Biochemist: Which surface does the binder cover on this antibiotic biosynthesis monooxygenase from Novosphingobium?

Target: MHPVFVTLELHFAPGTMETFLTQLPGILEETRRTDGFVAISAHRHHEDADRLILSEQWHSALAYQTYLQSRIVSGLFTDLSKLLVAEPRIDIWQPAHLTVTAPVD

Starting 65-residue minibinder: MPPPPPPPRPRRIIRFLERLFFRFFKAAEKEAADDEGDEAYRKKLREQRAQAMKEFRELEEKLLA

Modelled complex:
Amino acid sequence: MHPVFVTLELHFAPGTMETFLTQLPGILEETRRTDGFVAISAHRHHEDADRLILSEQWHSALAYQTYLQSRIVSGLFTDLSKLLVAEPRIDIWQPAHLTVTAPVD
Amino acid sequence: MPPPPPPPRPRRIIRFLERLFFRFFKAAEKEAADDEGDEAYRKKLREQRAQAMKEFRELEEKLLA
Repeated sequence: MHPVFVTLELHFAPGTMETFLTQLPGILEETRRTDGFVAISAHRHHEDADRLILSEQWHSALAYQTYLQSRIVSGLFTDLSKLLVAEPRIDIWQPAHLTVTAPVD
Repeated sequence: MPPPPPPPRPRRIIRFLERLFFRFFKAAEKEAADDEGDEAYRKKLREQRAQAMKEFRELEEKLLA
């Protein structure tokens, strides 16, 4: 098993991020049931209100690739592209096996 | 008054979707190589790659129709 971390960076046209964020819970309901899915979180860029990052964990690159293909076929990325000013940037990362947390009181 | 944005062009979107559709097979191939004893994984990868090529051709035809 080869767990991977995935980042999806999106740059929205003005006013269109909220359209996507309104749809996202329904999209993710399907995603969370996909073989190999582990976790996803979303973060807005602190200074540019039209930028969003999705941070994802999957059990393998193949699981993510399989999921990605299904979403492309269903039209998700075609529809998403209508909201964006640039192509989505997706990067895939393998573990460096280091995690440090704040002290527990 | 600024003009409305043009509609997305099919060939530009198709090229983007193609790059994305096959983007992470190299990462999956590295996983298979690192796990040489996992014959089931290698078979699954070969089957999914073949299926993906077929599926993308079908999608491309629909988008160009």

Structural biologist: A helical stretch of the target, from Ala61 to Phe77, and the loop and strand from Glu87 to Ile92. The binder's first helix makes most contacts, with help from its second. Every structure and binding outcome here comes from computation rather than measurement.

Biochemist: I'll name swaps in the binder and the target residues they touch. Round one is Ala28Met, Ala52Ser and Leu59Phe. Ala28 rests on Leu62, Ala52 grazes Gln69 and Leu59 meets Ile72. Is predicted affinity enhanced over the starting baseline?

Structural biologist: No, diminished. Met28 keeps Leu62, Ser52 hydrogen-bonds to Gln69 and Phe59 meets Val73. The pose shifts, and binder Phe21 loses Ile72 and two hydrogen bonds, perhaps outweighing the gains.

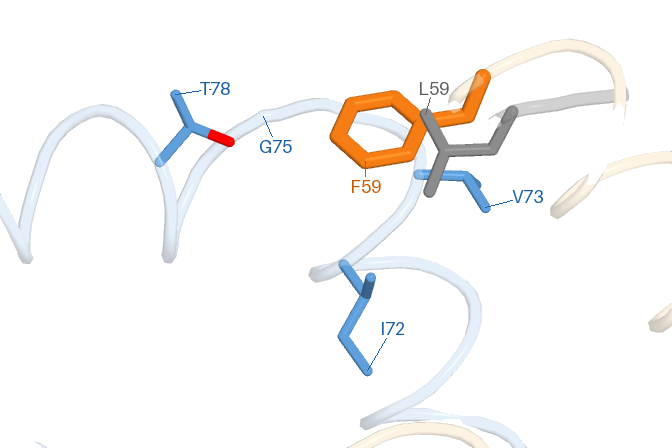
Leu59Phe near Ile72 and Val73, with the old side chain gray, the new one orange and target residues blue. Each close-up shows one of several predicted models, with close polar atoms joined by dashes; only those that persist from model to model count as bonds in the text.

Biochemist: Next, Leu17Phe, Leu20Ile and Arg23Lys. Leu17 touches Ile72; Leu20 lies against Leu68, Ile72, Phe77 and Ile90; Arg23 bonds to Ile90's backbone and pairs with Asp91. Is predicted binding up, down or flat?

Structural biologist: Far down, with no reliable placement. That hydrophobic patch may be sensitive to side-chain shape.

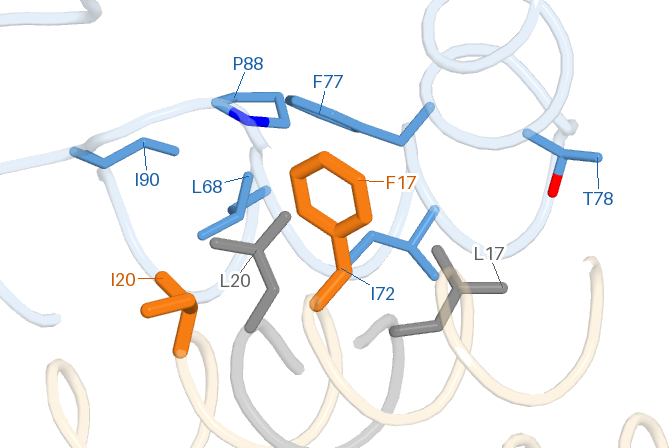
Leu17Phe and Leu20Ile, overlaid on the earlier pose, near Ile72, Phe77 and Ile90.

Biochemist: Take Leu17Met, Glu31Gln and Leu59Ala. Both leucines touch Ile72, while Glu31 contacts Ser60 and hydrogen-bonds with His2 and Ala61. An expected improvement or a liability?

Structural biologist: A severe liability, with no dependable pose. Disturbing both leucines may loosen the hold on Ile72.

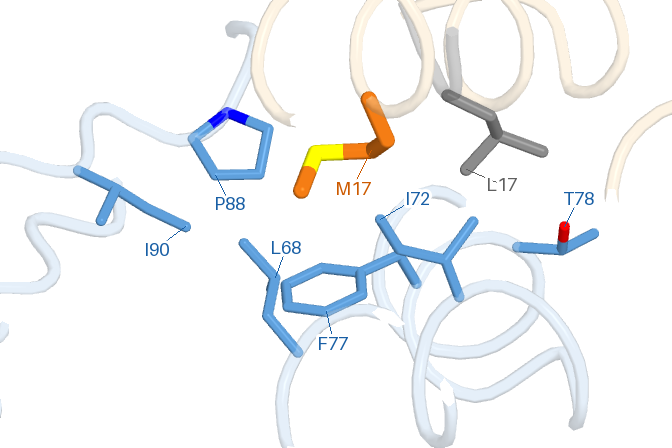
Leu17Met near Leu68, Ile72 and Phe77.

Biochemist: Now Phe21Lys, Phe24Met and Phe25His. Phe21 covers Gln69, Ile72 and Val73; Phe24 covers Tyr64, Gln65, Leu68, Ile90 and Ile92; Phe25 covers Gln65 and Gln69. Does modelled affinity rise?

Structural biologist: No, it falls steeply, and the binder's position becomes uncertain. Placing charged and polar groups in this hydrophobic cluster is plausibly costly.

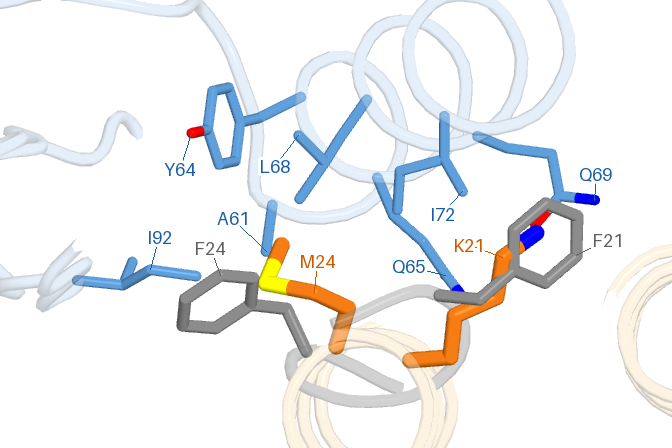
Phe24Met and Phe21Lys near Tyr64, Gln65 and Ile72.

Biochemist: Consider Leu20Phe, Arg23Phe and Phe24Leu. Positions 20 and 24 share Leu68 and Ile90, and Arg23 pairs with Asp91. Which way does predicted binding go?

Structural biologist: Sharply down. Phe20 gains Ile92 but loses Ile72 and Phe77, Leu24 loses Leu68 and Ile90, and Phe23 finds no stable partner. The pose moves, breaking binder Arg19's salt bridge to Glu87. Lost charge pairing probably contributes.

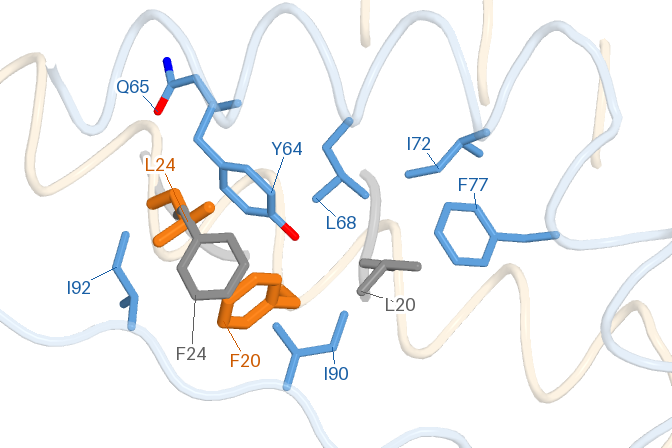
Phe24Leu and Leu20Phe near Leu68, Phe77 and Ile90.

Biochemist: What about Ile13Leu, Arg23Lys and Lys44Gln? Ile13 skims Thr78 and Ser81, Arg23 holds Ile90 and Asp91, and Lys44 brushes Leu62. Help or harm, as modelled?

Structural biologist: They help, and become the baseline. Leu13 and Gln44 remain peripheral, Lys23 only grazes Gln65 and Ile90, and binder Glu31 gains a hydrogen bond to Leu62's backbone. These contacts don't really explain the gain, but Lys23 alone seems unlikely to account for round two.

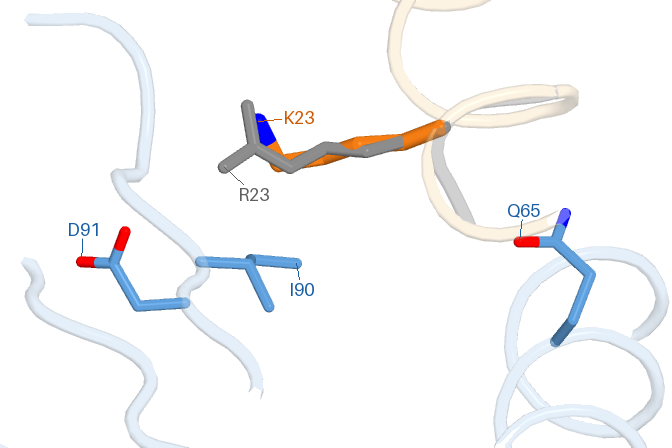
Arg23Lys near Gln65, Ile90 and Asp91.

Biochemist: Then Phe21Leu, Ala28Met and Leu59Phe. Phe21 spans Gln69, Ile72 and Val73, Ala28 touches Leu62, and Leu59 touches Ile72. Is computed affinity enhanced?

Structural biologist: Yes, enhanced, and all three carry forward. Leu21 keeps Ile72, Met28 spreads over Ala61, Leu62 and Gln65, and Phe59 covers Ile72 and Val73. Those two also appeared in round one, so context matters: the smaller Leu21 may make room for Phe59.

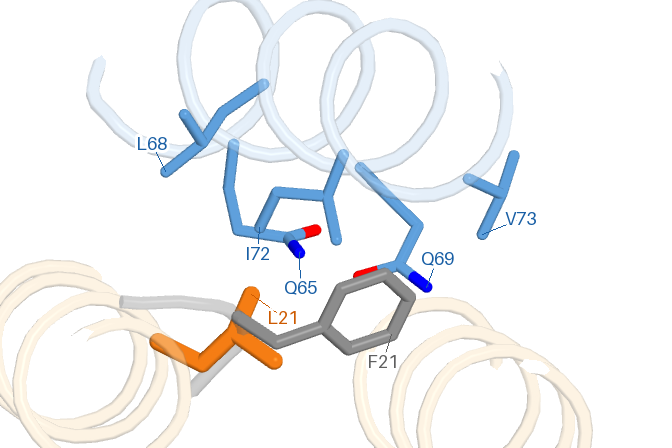
Phe21Leu near Gln69, Ile72 and Val73.

Biochemist: Next come Arg19Glu, Tyr41His and Glu55Asp. Arg19 pairs with Glu87; on the second helix, Tyr41 touches Leu62 and Glu55 touches Gln69. Is predicted binding up, down or flat?

Structural biologist: Down. Asp55 keeps Gln69, but Glu19 and His41 lose steady contact. An acid replacing Glu87's positive partner is a likely cause.

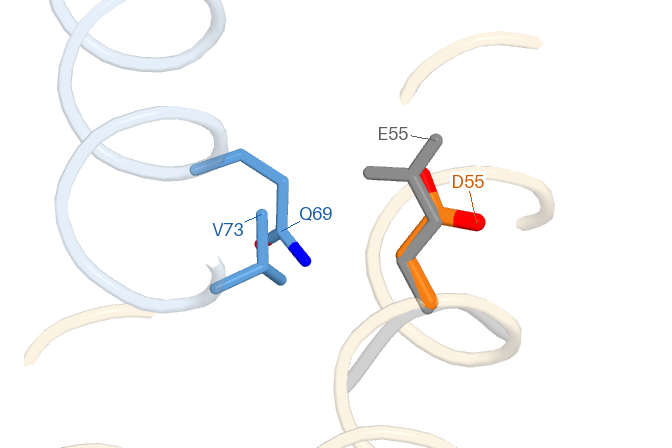
Glu55Asp near Gln69 and Val73.

Biochemist: Now Phe24Thr, Phe25Leu and Gln48Ser. Phe24 reaches Val6, Tyr64, Gln65, Leu68, Ile90 and Ile92. Phe25 touches Gln65, and Gln48 hydrogen-bonds to it while contacting Leu62 and Thr66. A predicted improvement or a liability?

Structural biologist: A major liability. Thr24 retains only Tyr64, Gln65 and Ile92. Leu25 and Ser48 keep Gln65, but Ser48 loses Leu62 and Thr66. Thinning both helices' contacts together may be too much.

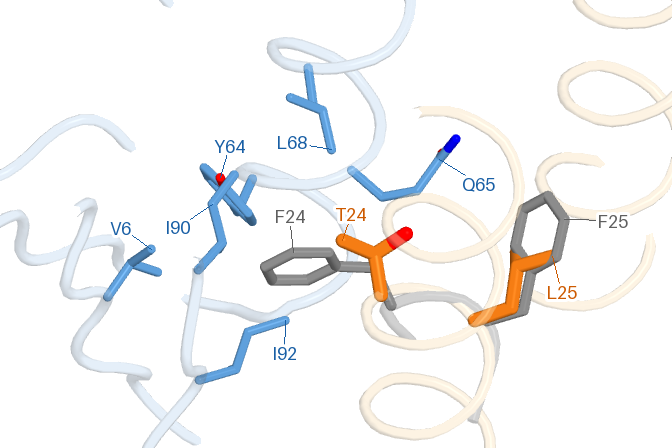
Phe24Thr and Phe25Leu near Tyr64, Gln65 and Ile92.

Biochemist: Take Leu21Glu, Lys30Glu and Glu31Asp. Leu21 sits on Ile72, Lys30 skims Gln94, and Glu31 contacts His2 and bonds to Ala61's backbone. Does predicted affinity increase?

Structural biologist: No, it decreases. Glu21 stays on Ile72, Glu30 has no steady partner, and Asp31 hydrogen-bonds to Gln94. A carboxylate against isoleucine probably sheds water without compensation.

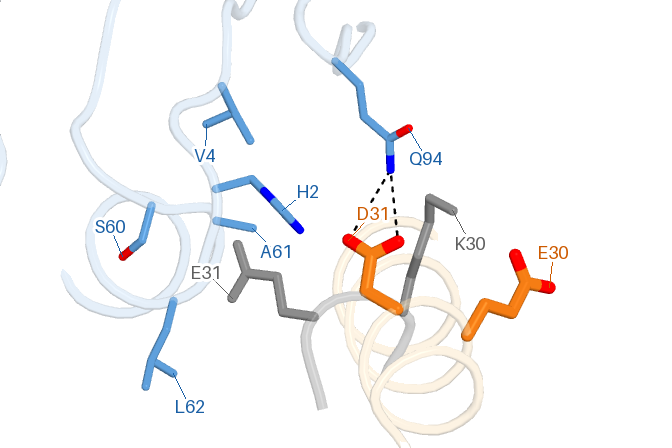
Glu31Asp and Lys30Glu near His2, Ala61 and Gln94.

Biochemist: Consider Phe16Met, Tyr41Trp and Gln48Thr. Phe16 lies on Glu87 and Pro88, Tyr41 on Leu62, and Gln48 links Leu62, Gln65 and Thr66. Where does modelled binding go?

Structural biologist: Far down. Met16 keeps both partners and Trp41 adds Met1, but Thr48 only brushes Leu62 and Gln65. As with serine, position 48 may lack glutamine's reach.

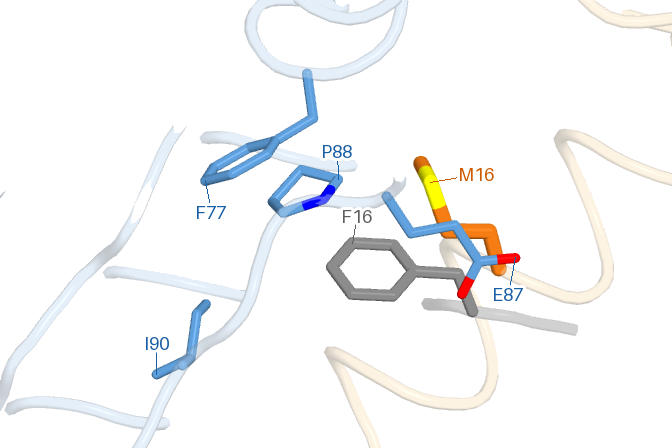
Phe16Met near Glu87 and Pro88.

Biochemist: What about Phe16Val, Phe24Ala and Glu31Asp? Phe16 touches Glu87 and Pro88, Phe24 stretches from Tyr64 to Ile92, and Glu31 holds His2 and Ala61. An expected benefit or a cost?

Structural biologist: A benefit, giving a new baseline. Val16 keeps its partners, Ala24 touches just Tyr64 and Gln65, and Asp31 meets Met1 and bonds to His2's backbone. Binder Leu20 gains Phe77, and binder Ala27 gains Ile92. Smaller side chains may let the helix settle differently, though no swap is isolated. Evidently position 24 needn't be aromatic.

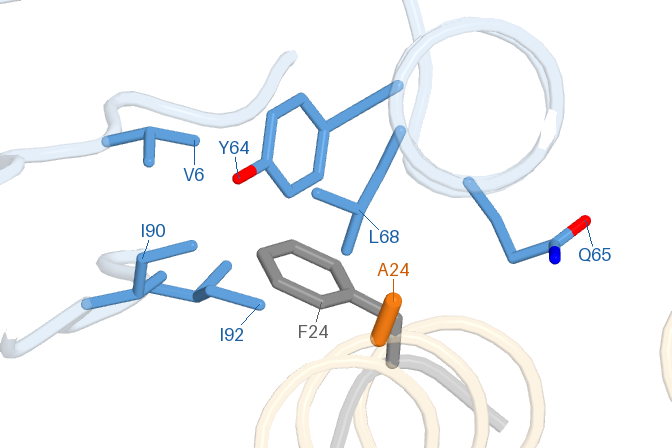
Phe24Ala near Tyr64, Gln65 and Ile92.

Biochemist: Then Arg12Tyr, Leu13Thr and Phe25Asn. Arg12 now pairs with Glu87, Leu13 rests on Thr78, and Phe25 on Gln65. Is computed affinity enhanced?

Structural biologist: No, greatly diminished. Tyr12 touches Glu87 without a salt bridge, Thr13 merely skims Thr78 and Ser81, and Asn25 hydrogen-bonds to Gln65. That bond probably can't repay the lost charge pair and packing.

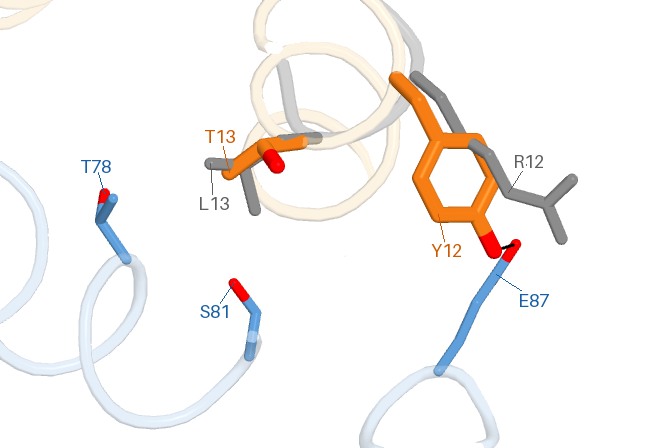
Leu13Thr and Arg12Tyr near Thr78, Ser81 and Glu87.

Biochemist: Next, Pro8Gln, Asp34Gln and Leu45Ile. Pro8, in a loop, touches Ser81; Asp34 grazes His2 and Gln94; Leu45 meets Leu62. Is predicted binding up, down or flat?

Structural biologist: Essentially flat, so the baseline stays. Gln8 loses Ser81, Gln34 remains marginal and Ile45 keeps Leu62. The edges seem tolerant, and isoleucine preserves the hydrophobic contact.

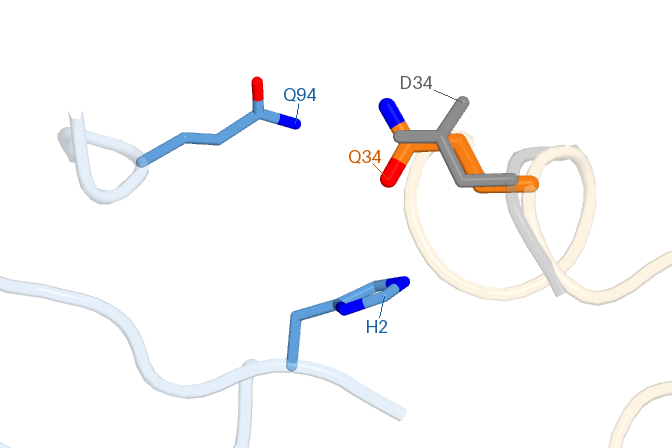
Asp34Gln near His2 and Gln94.

Biochemist: Now Met28Ala, Asp31Glu and Asp35Pro. Met28 covers Ala61, Leu62 and Gln65, while Asp31 and Asp35 bond to the backbones of His2 and Met1, respectively. A modelled improvement or a liability?

Structural biologist: A serious liability, with no trustworthy pose. Ala28 and Glu31 served in earlier baselines, so either this design depends on their replacements or proline disrupts the loop that holds Met1.

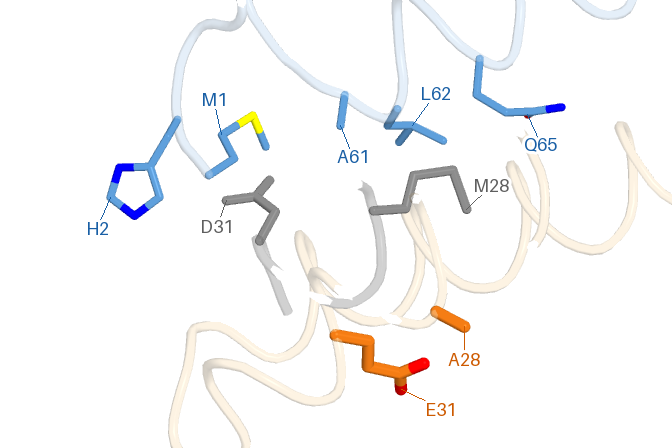
Met28Ala and Asp31Glu, overlaid on the earlier pose, near Met1, His2 and Leu62.

Biochemist: Take Arg19Lys, Leu21Val and Glu55His. Arg19 pairs with Glu87, Leu21 now rests on Gln69, and Glu55 brushes Gln69 and Val73. Is predicted affinity higher?

Structural biologist: No, much lower, and the binder can't be placed reliably. Lysine keeps the charge but not arginine's hydrogen-bonding geometry, and valine is shorter and less suited to helices. Either could matter.

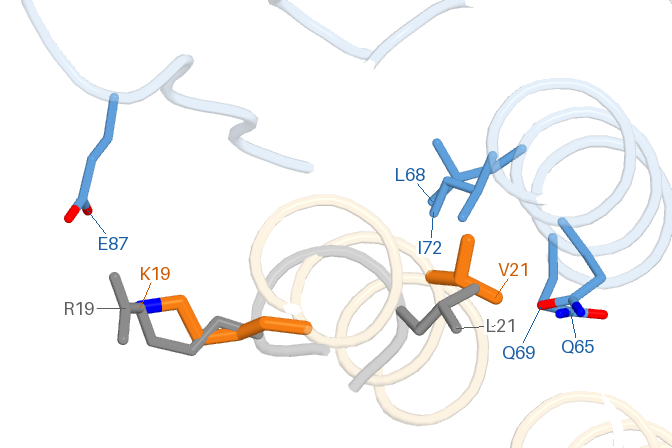
Leu21Val and Arg19Lys, overlaid on the earlier pose, near Gln69, Ile72 and Glu87.

Biochemist: Consider Arg12Lys, Val16Ala and Leu17Ala. Arg12 pairs with Glu87, Val16 touches Glu87 and Pro88, and Leu17 covers Ile72 and Phe77. Which way does expected binding move?

Structural biologist: Down. Lys12 loses the salt bridge, Ala16 trades Pro88 for Phe77, and Ala17 keeps both partners with less surface to bury. Binder Lys23 also approaches the target's Arg89, so repulsion may add to the cost.

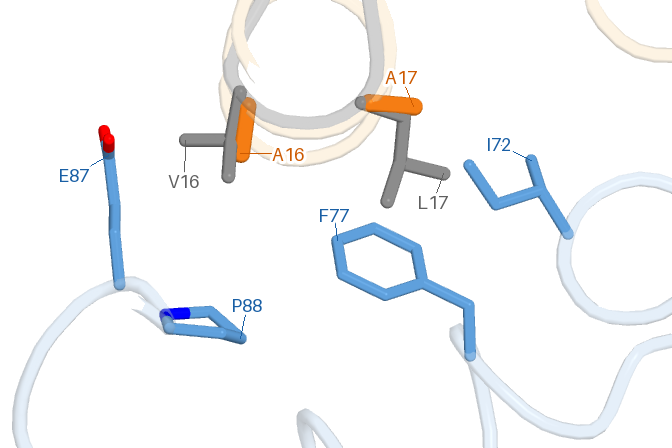
Leu17Ala and Val16Ala near Ile72, Phe77 and Glu87.

Biochemist: What about Arg19Tyr, Lys30Asn and Tyr41Met? Their present partners are Glu87, Gln94 and Met1, respectively. Help or harm, as predicted?

Structural biologist: Substantial harm. None of the new residues makes steady contact, and binder Asp31 releases Met1 and His2. The binder probably loosens at both ends of the site.

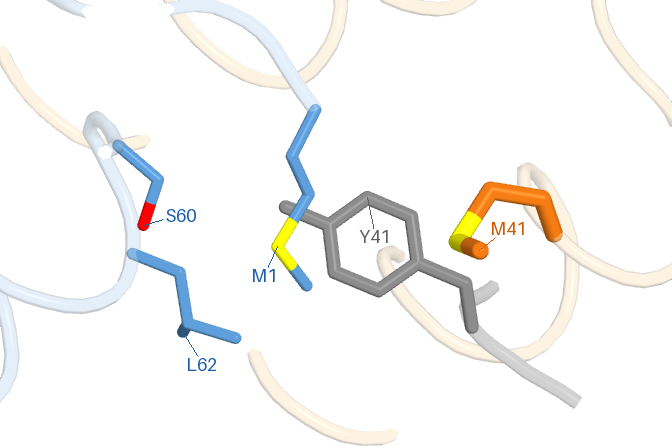
Tyr41Met near Met1, Ser60 and Leu62.

Biochemist: Which design comes out best overall?

Structural biologist: The one carrying the swaps from rounds six, seven and twelve. It is predicted to bind far better than the start, with a confidently modelled interface.

Final design: MPPPPPPPRPRRLIRVLERLLFKAFKAMEKDAADDEGDEAYRKQLREQRAQAMKEFREFEEKLLA

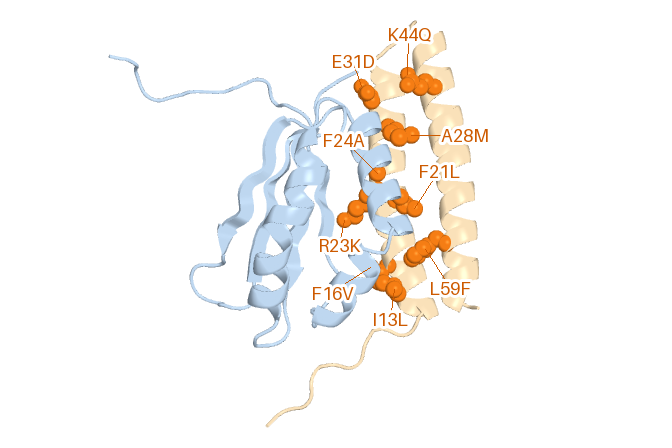
The final complex, with the target pale blue, the binder pale orange and side chains that differ from the start as orange spheres.

Biochemist: So what does this target want from a binder?

Structural biologist: Every swap came with others, so individual preferences are inferences. The predictions favor a hydrophobic middle: binder Leu17, Leu20, Phe56 and Phe59 over the target's Ile72, Val73, Phe77 and Ile90, with Leu21 and Phe25 against Gln69 and Gln65. Small Val16 and Ala24 suit this arrangement, alongside the longer Met28 and Gln48 across Leu62 and Gln65.

Around that, they favor binder Arg12 and Arg19 paired with Glu87, and Lys23, which in the final model bonds to Ile90's backbone and pairs with Asp91. Binder Asp31, Asp35 and Tyr41 hold the target's N-terminus.

They disfavor replacing either arginine, even with lysine, putting charge at 21, shortening 48, or changing Leu17, Leu20, Phe25 or Tyr41 in the combinations tried.